The target was a ferric uptake regulator family protein from Priestia, possibly a single domain of it: MTQEDYLFYLRKKNYTITSQRKILINYFYNNREKAVSAKKIISNLKKTNKKISFDTIYKNLNLFVNIQILECEKIDGEKHFNLGNPIFKG

The starting binder was an antibody Fv, with its heavy and light chains each numbered sequentially: VH: QVQLPESGPRLVKPSETLSLTCSVSGESLSSSIQILTWIRQHPGKGLEWIGNIFGTVFVEYSPSLKTRLTISIDTSKNQFYLRLNSATAADTAVYYCARVTFFEVGEDHYDFAISVWGQGTTVTVSS VL: DIVMTQSPLSLPVTPGEPASISCRSSQSLVSIDGDNFLDWYLQKPGQSPQLLIYLASNRASGVPDRFSGSGSGTYFTLKISRVEAEDVGVYYCMQDVQTQVTFGQGTKVEIK

Co-folded model of the target and the binder:
Amino acid sequence: MTQEDYLFYLRKKNYTITSQRKILINYFYNNREKAVSAKKIISNLKKTNKKISFDTIYKNLNLFVNIQILECEKIDGEKHFNLGNPIFKG
Amino acid sequence: QVQLPESGPRLVKPSETLSLTCSVSGESLSSSIQILTWIRQHPGKGLEWIGNIFGTVFVEYSPSLKTRLTISIDTSKNQFYLRLNSATAADTAVYYCARVTFFEVGEDHYDFAISVWGQGTTVTVSS
Amino acid sequence: DIVMTQSPLSLPVTPGEPASISCRSSQSLVSIDGDNFLDWYLQKPGQSPQLLIYLASNRASGVPDRFSGSGSGTYFTLKISRVEAEDVGVYYCMQDVQTQVTFGQGTKVEIK
């Protein structure tokens, strides 16, 4: 799946493609080699986009796990996120 | 500039398979453009969505056609396919290949719309 | 299944006069985030369809400002403030709120 494929899947799930959601999907698409913690995601995104709120990032992470754009696992008791493969579930 | 010429037999006999090819040019299907759709238009009538493909393997089908319908892609040939089994006279139509395009809406969000269309190919199902 | 119903189905107009086309859906077209997933297309005689309006009210690139879209929920309107000869053709509304995309029946606009 390309980045646009994930964005189209989000749209097909009846969500708006906001700038913040596009930024998040782009981040995971470019960092798909390993899972990352929420704290690291927030730290990295706030360096390049100061308008993204902490609450918005957390809400979208949970949304993306719920619709299988992301996968979530616990590593050392902390949630880590990586790009999922939603195609096989539709 | 992306172009989407459709091709295939103009006459199909009832009960046979209607098979169409969209030959994509101007961009590679192995790159970022992989959201393609089939739409048809019956004689003297309006547009009917058939189905779409994205991610090379993810297909969505019109519920009314789903049991007879296969949509697929061959990225090495830059081609997009439609197969409709058990054709009847009701499948007589102009068939369009079209591309779903990603674009910016104002400054704050984005959307998708069907914005690039092939010229259409007429298929008649008759004995 | 979302049924899209256009009115009128035929619209003869005089050049320079306004035109209005309505589109009614059997279910709300409002997304989870509050957007209206309703597009308008024009199919000129002998041509493939072309996008005019997306998200109910946004003009596509290159579409003249005499075209405007409005409405929300289940009722939408396309207006042409001053019809020109090049505006003839069949206008379609379309929803893509659900996986199944559906079109209205079309409205044929023609010059008297």
């Amino acid at each position: 799946m390309t980045q646009e494929d994930y964005l189209f899947y989000l749209r097909k799930k009846n969500y708006t493609i906001t700038s913040q959601r596009k930024i998040l999907i782009n981040y995971f698409y470019n960092n798909r080699e390993k899972a990352v913690s929420a704290k690291k995601i927030i730290s990295n995104l706030k360096k390049t986009n100061k308008k993204i709120s902490f609450d918005t990032i957390y809400k979208n992470l949970n949304l993306f796990v719920n619709i299988q754009i992301l996968e979530c696992e616990k590593i050392d008791g902390e949630k880590h996120f990586n790009l999922g493969n939603p195609i096989f579930k539709g | 500039q992306v172009q989407l010429p459709e091709s295939g037999p103009r006459l199909v006999k009832p009960s046979e398979t209607l098979s169409l090819t969209c030959s994509v040019s101007g961009e590679s299907l192995s790159s970022s453009i992989q959201i393609l759709t089939w739409i048809r238009q019956h004689p003297g009538k309006g547009l009917e969505w058939i189905g779409n493909i994205f991610g090379t393997v993810f297909v969505e089908y019109s519920p009314s056609l789903k049991t007879r319908l296969t949509i697929s892609i061959d990225t090495s040939k830059n081609q997009f396919y439609l197969r409709l089994n058990s054709a009847t006279a009701a499948d007589t139509a102009v068939y369009y290949c079209a591309r779903v395009t990603f674009f910016e809406v104002g400054e704050d969000h984005y959307d998708f719309a069907i914005s690039v269309w092939g010229q259409g190919t007429t298929v008649t199902v008759s004995s | 299944d979302i049924v899209m119903t256009q009115s009128p189905l035929s619209l003869p107009v005089t050049p320079g006069e306004p035109a209005s086309i309505s589109c009614r859906s059997s279910q709300s077209l409002v997304s989870i985030d509050g957007d209206n997933f309703l597009d308008w297309y024009l199919q000129k005689p002998g041509q493939s369809p072309q996008l005019l309006i997306y998200l109910a009210s946004n003009r596509a690139s290159g579409v003249p400002d005499r075209f405007s879209g409005s409405g929300s929920g289940t009722y939408f309107t396309l207006k042409i403030s001053r019809v020109e000869a090049e505006d003839v053709g069949v206008y379609y509304c379309m929803q893509d709120v659900q996986t199944q995309v559906t079109f209205g029946q079309g409205t044929k606009v023609e010059i008297k």

The site lay near the target's N-terminus, covering a helix that carried Leu7, Phe8, Arg11 and Lys12, a loop from Asn14 to Thr18, and a second helical stretch with Ser19, Arg21 and Lys22. The heavy chain met both helices and the loop, while light CDR1 lay along the loop. All structures and binding effects here were computed, not measured, and may be mistaken. Each mutant was compared with the reference, the best design up to that point.

The first mutant, heavy I35R with light D33L, was predicted to be severely damaging. It gave no reliable bound structure, so only the old contacts offered clues. Heavy Ile35 had rested against target Phe8, a greasy partner ill suited to arginine. Light Asp33 had hydrogen-bonded to the backbone of target Thr16 and formed a salt bridge with Arg21, neither of which a leucine side chain can do. Either swap could have been responsible.

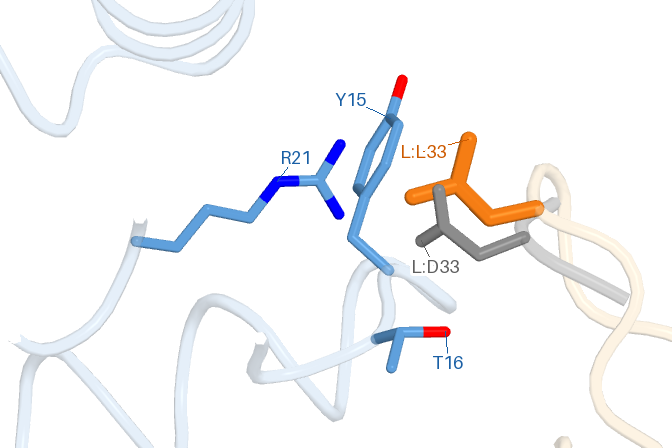
Light D33L beside target Tyr15, Thr16 and Arg21, with the old side chain gray, the new one orange and target residues blue. In every panel, a dashed line is a polar contact in that particular model; the text goes by what most predictions agree on, which may be fewer bonds.

Heavy F54L with light V97I left predicted affinity about unchanged, and the reference stood. The smaller heavy Leu54, in CDR2, still touched target Asp5 and Phe8 but no longer reached Tyr9, and neighboring Gly55 lost its backbone hydrogen bond to Asp5. In light CDR3, Ile97 packed against target Asn14 and bonded to it through the backbone, where valine had only grazed it. Gains and losses may have canceled.

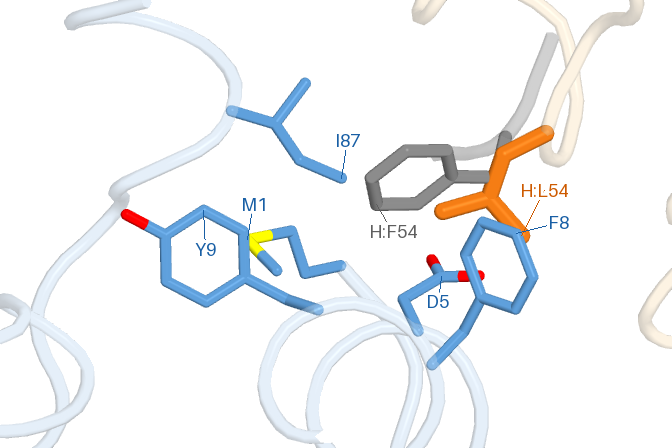
Heavy F54L with target Met1, Asp5, Phe8, Tyr9 and Ile87.

With heavy F58I and light I32F, predicted affinity increased, and this mutant became the reference. Heavy residue 58 traded contact with target Ile87 for Met1 and Phe88. Light Phe32 kept the backbone hydrogen bond to target Asn14 and the packing on Asn14 and Tyr15. A ring may cover that surface better than isoleucine, but the two swaps were not separated.

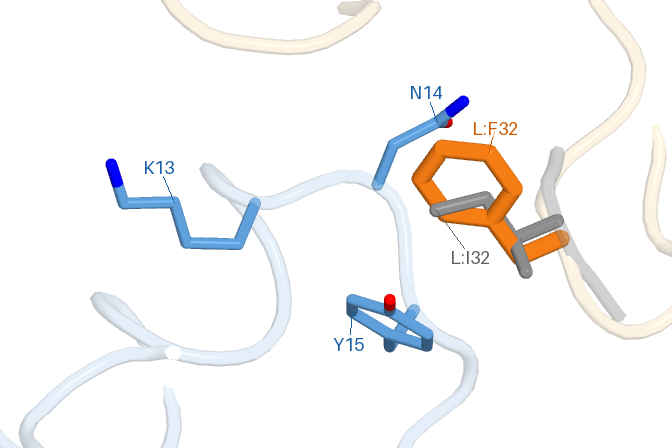
Light I32F near target Lys13, Asn14 and Tyr15.

Heavy H109V plus light S31N was predicted to be advantageous and was carried forward. Heavy Val109, in CDR3, only brushed target Thr16 and Ile17, whereas histidine had packed on Thr16. Light Asn31 preserved serine's hydrogen bond to Thr16 and added packing on Asn14, plausibly thanks to its longer polar side chain. Several other heavy-chain contacts shifted too, so the source of the gain was uncertain.

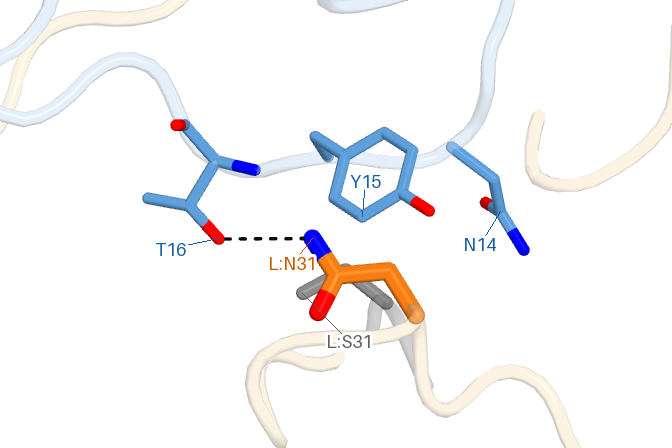
Light S31N alongside target Asn14, Tyr15 and Thr16.

Predicted affinity decreased sharply for heavy E60Q with light F37H, and the complex could not be modeled with confidence. Heavy Glu60 had formed a salt bridge with target Lys12, and light Phe37 had lain against Arg11 and Asn14. Losing the charge, making the ring smaller and more polar, or both might explain the drop.

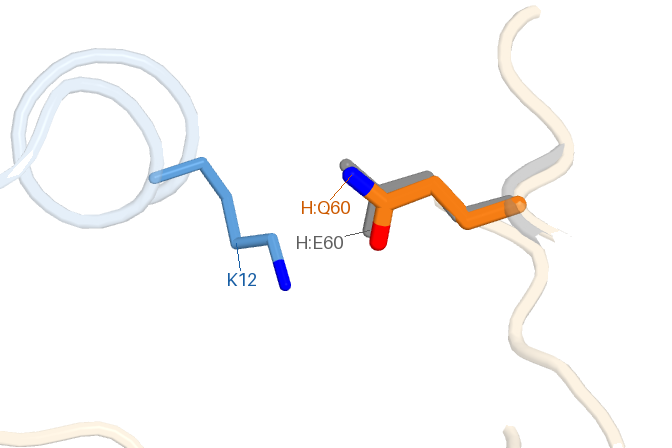
Heavy E60Q and target Lys12, with the mutant laid onto the earlier design's pose.

Heavy V109H and light F32I, which restored two starting residues, were together predicted to be damaging. Heavy His109 packed on target Thr16 again, light Ile32 kept the same partners as phenylalanine, and heavy Asp108 lost a hydrogen bond to target Ser19. The contacts explained little, but the result suggested that at least one of heavy Val109 and light Phe32 was useful. Both stayed.

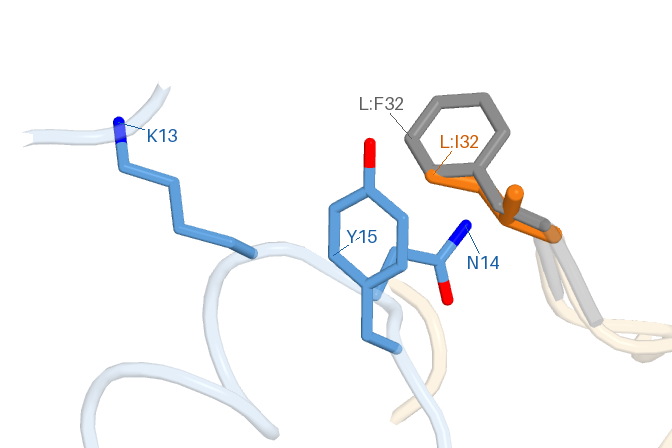
Light F32I next to target Lys13, Asn14 and Tyr15.

Combining heavy Y110F and F112I produced a large decrease in predicted affinity. Phe110 reproduced the tyrosine's contacts with target Ile17, Ser19 and Lys22. Ile112, however, retained only Phe8 and Arg11, losing the Leu7 and Ile17 that phenylalanine had also covered. Underfilling this largely hydrophobic patch was the likelier cause, although the missing hydroxyl at 110 could not be excluded.

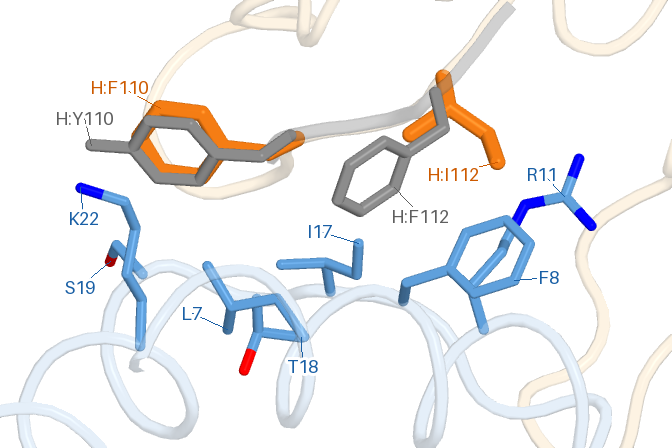
Heavy Y110F and F112I among target Leu7, Phe8, Arg11, Ile17, Thr18, Ser19 and Lys22.

The mutant carrying heavy Y110S and D111L was predicted to be highly damaging. Ser110 held on to target Ile17 and hydrogen-bonded to Lys22, but gave up the ring's packing on Ser19 and Lys22. Leu111 forfeited the salt bridge with target Arg11 and made only glancing contact with Thr16. New contacts, including a salt bridge from heavy Glu104 to Lys22, apparently could not compensate.

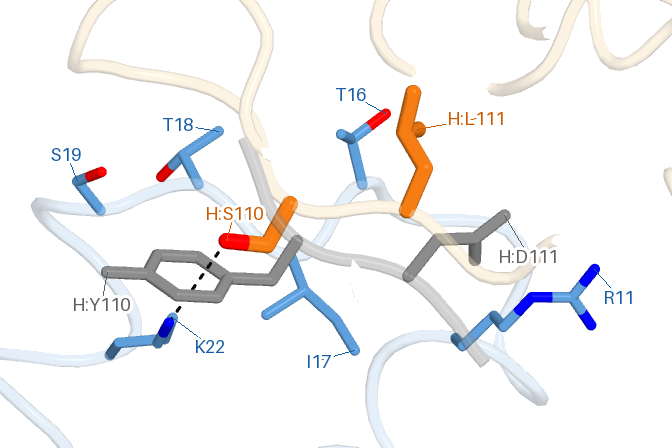
Heavy Y110S and D111L with target Arg11, Thr16, Ile17, Thr18, Ser19 and Lys22.

Heavy T56S with light V97I increased predicted affinity and became the new reference. Neither residue at heavy 56 touched the target consistently. Light Ile97 again gained packing and a backbone hydrogen bond at target Asn14, and heavy Phe112 added a backbone bond to Arg11. The extra carbon of isoleucine offered the most visible explanation, yet V97I had brought no net gain alongside heavy F54L, and an indirect effect of Ser56 remained possible.

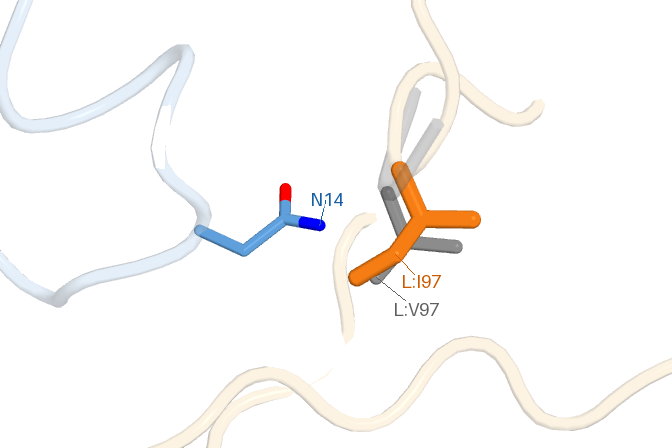
Light V97I beside target Asn14.

For heavy E60R with heavy Y110R, predicted affinity decreased steeply. Arg60 abandoned the salt bridge to target Lys12 and barely reached Gly90. Arg110 lost the tyrosine's packing and its backbone bond to target Ile17, and heavy Asp108 lost its backbone bond to Ser19. Both swaps put positive charge where a target lysine had been a partner, so repulsion probably contributed.

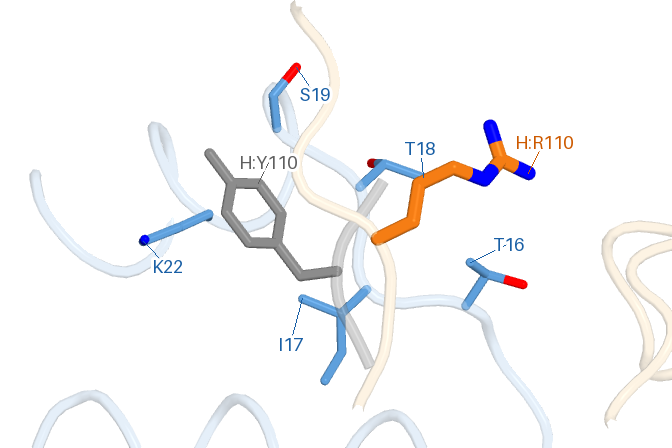
Heavy Y110R with target Thr16, Ile17, Thr18, Ser19 and Lys22.

Heavy S31A and S32G were predicted to be tolerated, without displacing the reference. These CDR1 positions had no stable contact with the target before or after, which fitted the lack of effect.

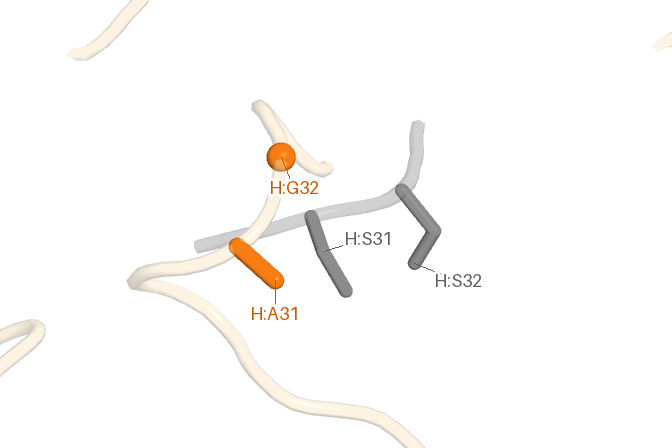
Heavy S31A and S32G, with no target residue close enough to be drawn.

Pairing heavy G55K with light D33W was predicted to be very damaging, and no dependable binding mode emerged. Heavy Gly55 had bonded through its backbone to target Asp5. Lysine might seem to complement that acid, but glycine may have been needed for close approach or loop shape. Light Trp33 meanwhile put a bulky neutral ring in place of the charge that had paired with target Arg21.

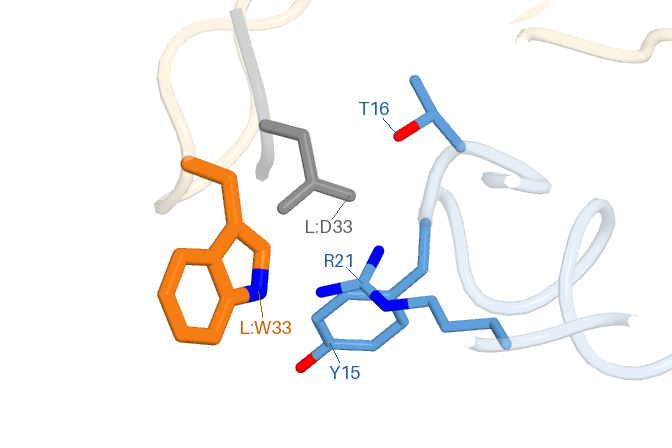
Light D33W near target Tyr15, Thr16 and Arg21.

Heavy G55V and light F37Y together decreased predicted affinity greatly, leaving the binder's placement uncertain. Branched valine could have strained the loop or crowded target Asp5, while the new hydroxyl at light 37 may have lacked room near Arg11 and Asn14. Each position had by then appeared in two strongly disfavored mutants, never alone.

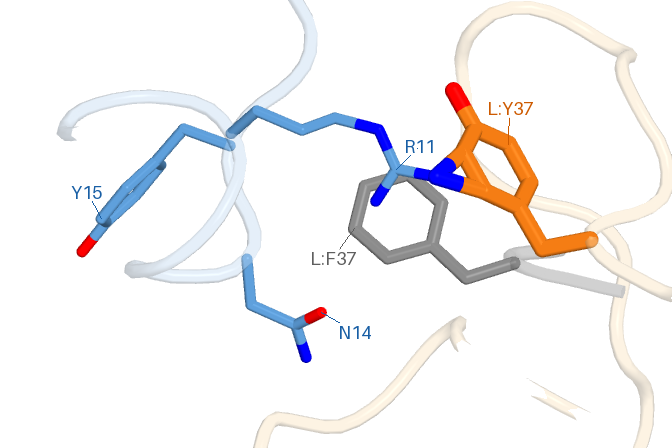
Light F37Y with target Arg11, Asn14 and Tyr15.

Predicted affinity held roughly steady with heavy I35V and light L38F, which were not retained. Heavy Val35 still packed on target Phe8, suggesting that a slightly smaller hydrophobic group sufficed. Light residue 38 made no lasting target contact in either form.

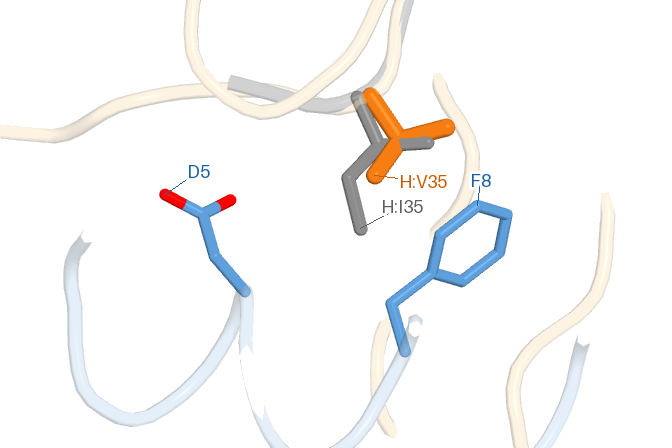
Heavy I35V near target Asp5 and Phe8.

Heavy N52V with heavy F54L was predicted to be tolerated, and the reference was kept. Val52 lost a marginal contact with target Phe8, while Leu54 packed on Phe8 and Asp5. The hydrogen bond from heavy Gly55 to Asp5 disappeared, as did the salt bridge from heavy Glu60 to Lys12, but light Asp96 picked up that lysine. Neither lost bond therefore seemed indispensable, at least while another acid served Lys12.

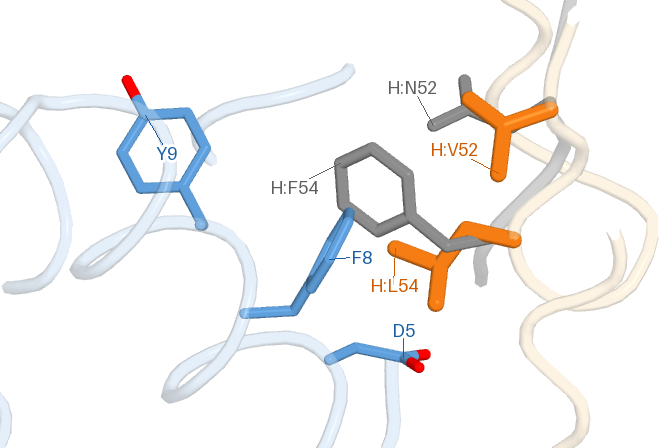
Heavy N52V and F54L with target Asp5, Phe8 and Tyr9.

The best design overall carried heavy T56S, F58I and H109V and light S31N, I32F and V97I. It had a confidently modeled interface and a predicted affinity far above that of the start: VH: QVQLPESGPRLVKPSETLSLTCSVSGESLSSSIQILTWIRQHPGKGLEWIGNIFGSVIVEYSPSLKTRLTISIDTSKNQFYLRLNSATAADTAVYYCARVTFFEVGEDVYDFAISVWGQGTTVTVSS VL: DIVMTQSPLSLPVTPGEPASISCRSSQSLVNFDGDNFLDWYLQKPGQSPQLLIYLASNRASGVPDRFSGSGSGTYFTLKISRVEAEDVGVYYCMQDIQTQVTFGQGTKVEIK

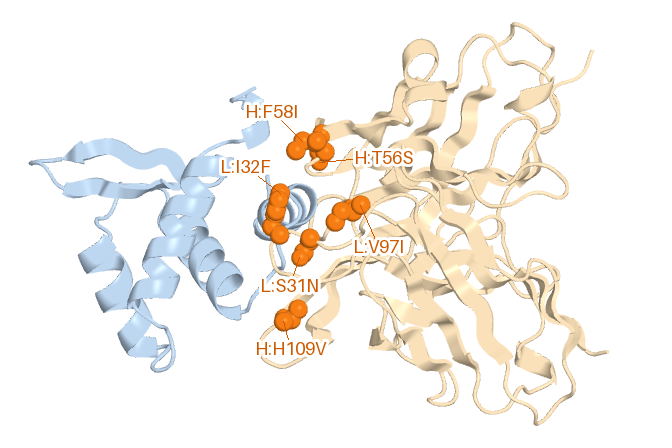
The final complex, with the target pale blue, the binder pale orange and side chains that differ from the start as orange spheres.

The predictions favored a hydrophobic center, with aromatic heavy Phe102, Tyr110 and Phe112 covering target Leu7, Phe8, Ile17 and Lys22. Heavy 35 accepted isoleucine or valine against Phe8, and heavy 54 phenylalanine or leucine. Around this center, the favored designs matched the target's basic residues with acids: heavy Asp111 and light Asp96 for Arg11, heavy Glu60 for Lys12, and light Asp33 for Arg21. Backbone hydrogen bonds from heavy 108 and 110 and light 32 held target Ser19, Ile17 and Asn14.

Every predicted gain included a modest swap beside target Asn14, where the best design had a polar amide at light 31, an aromatic ring at light 32 and isoleucine at light 97. The predictions argued against removing the acids at heavy 60 and 111 or light 33, introducing arginine at heavy 35, 60 or 110, shrinking the rings at heavy 110 and 112, and replacing heavy Gly55 or light Phe37. Because all swaps came in pairs, each of these single-position preferences remained an inference.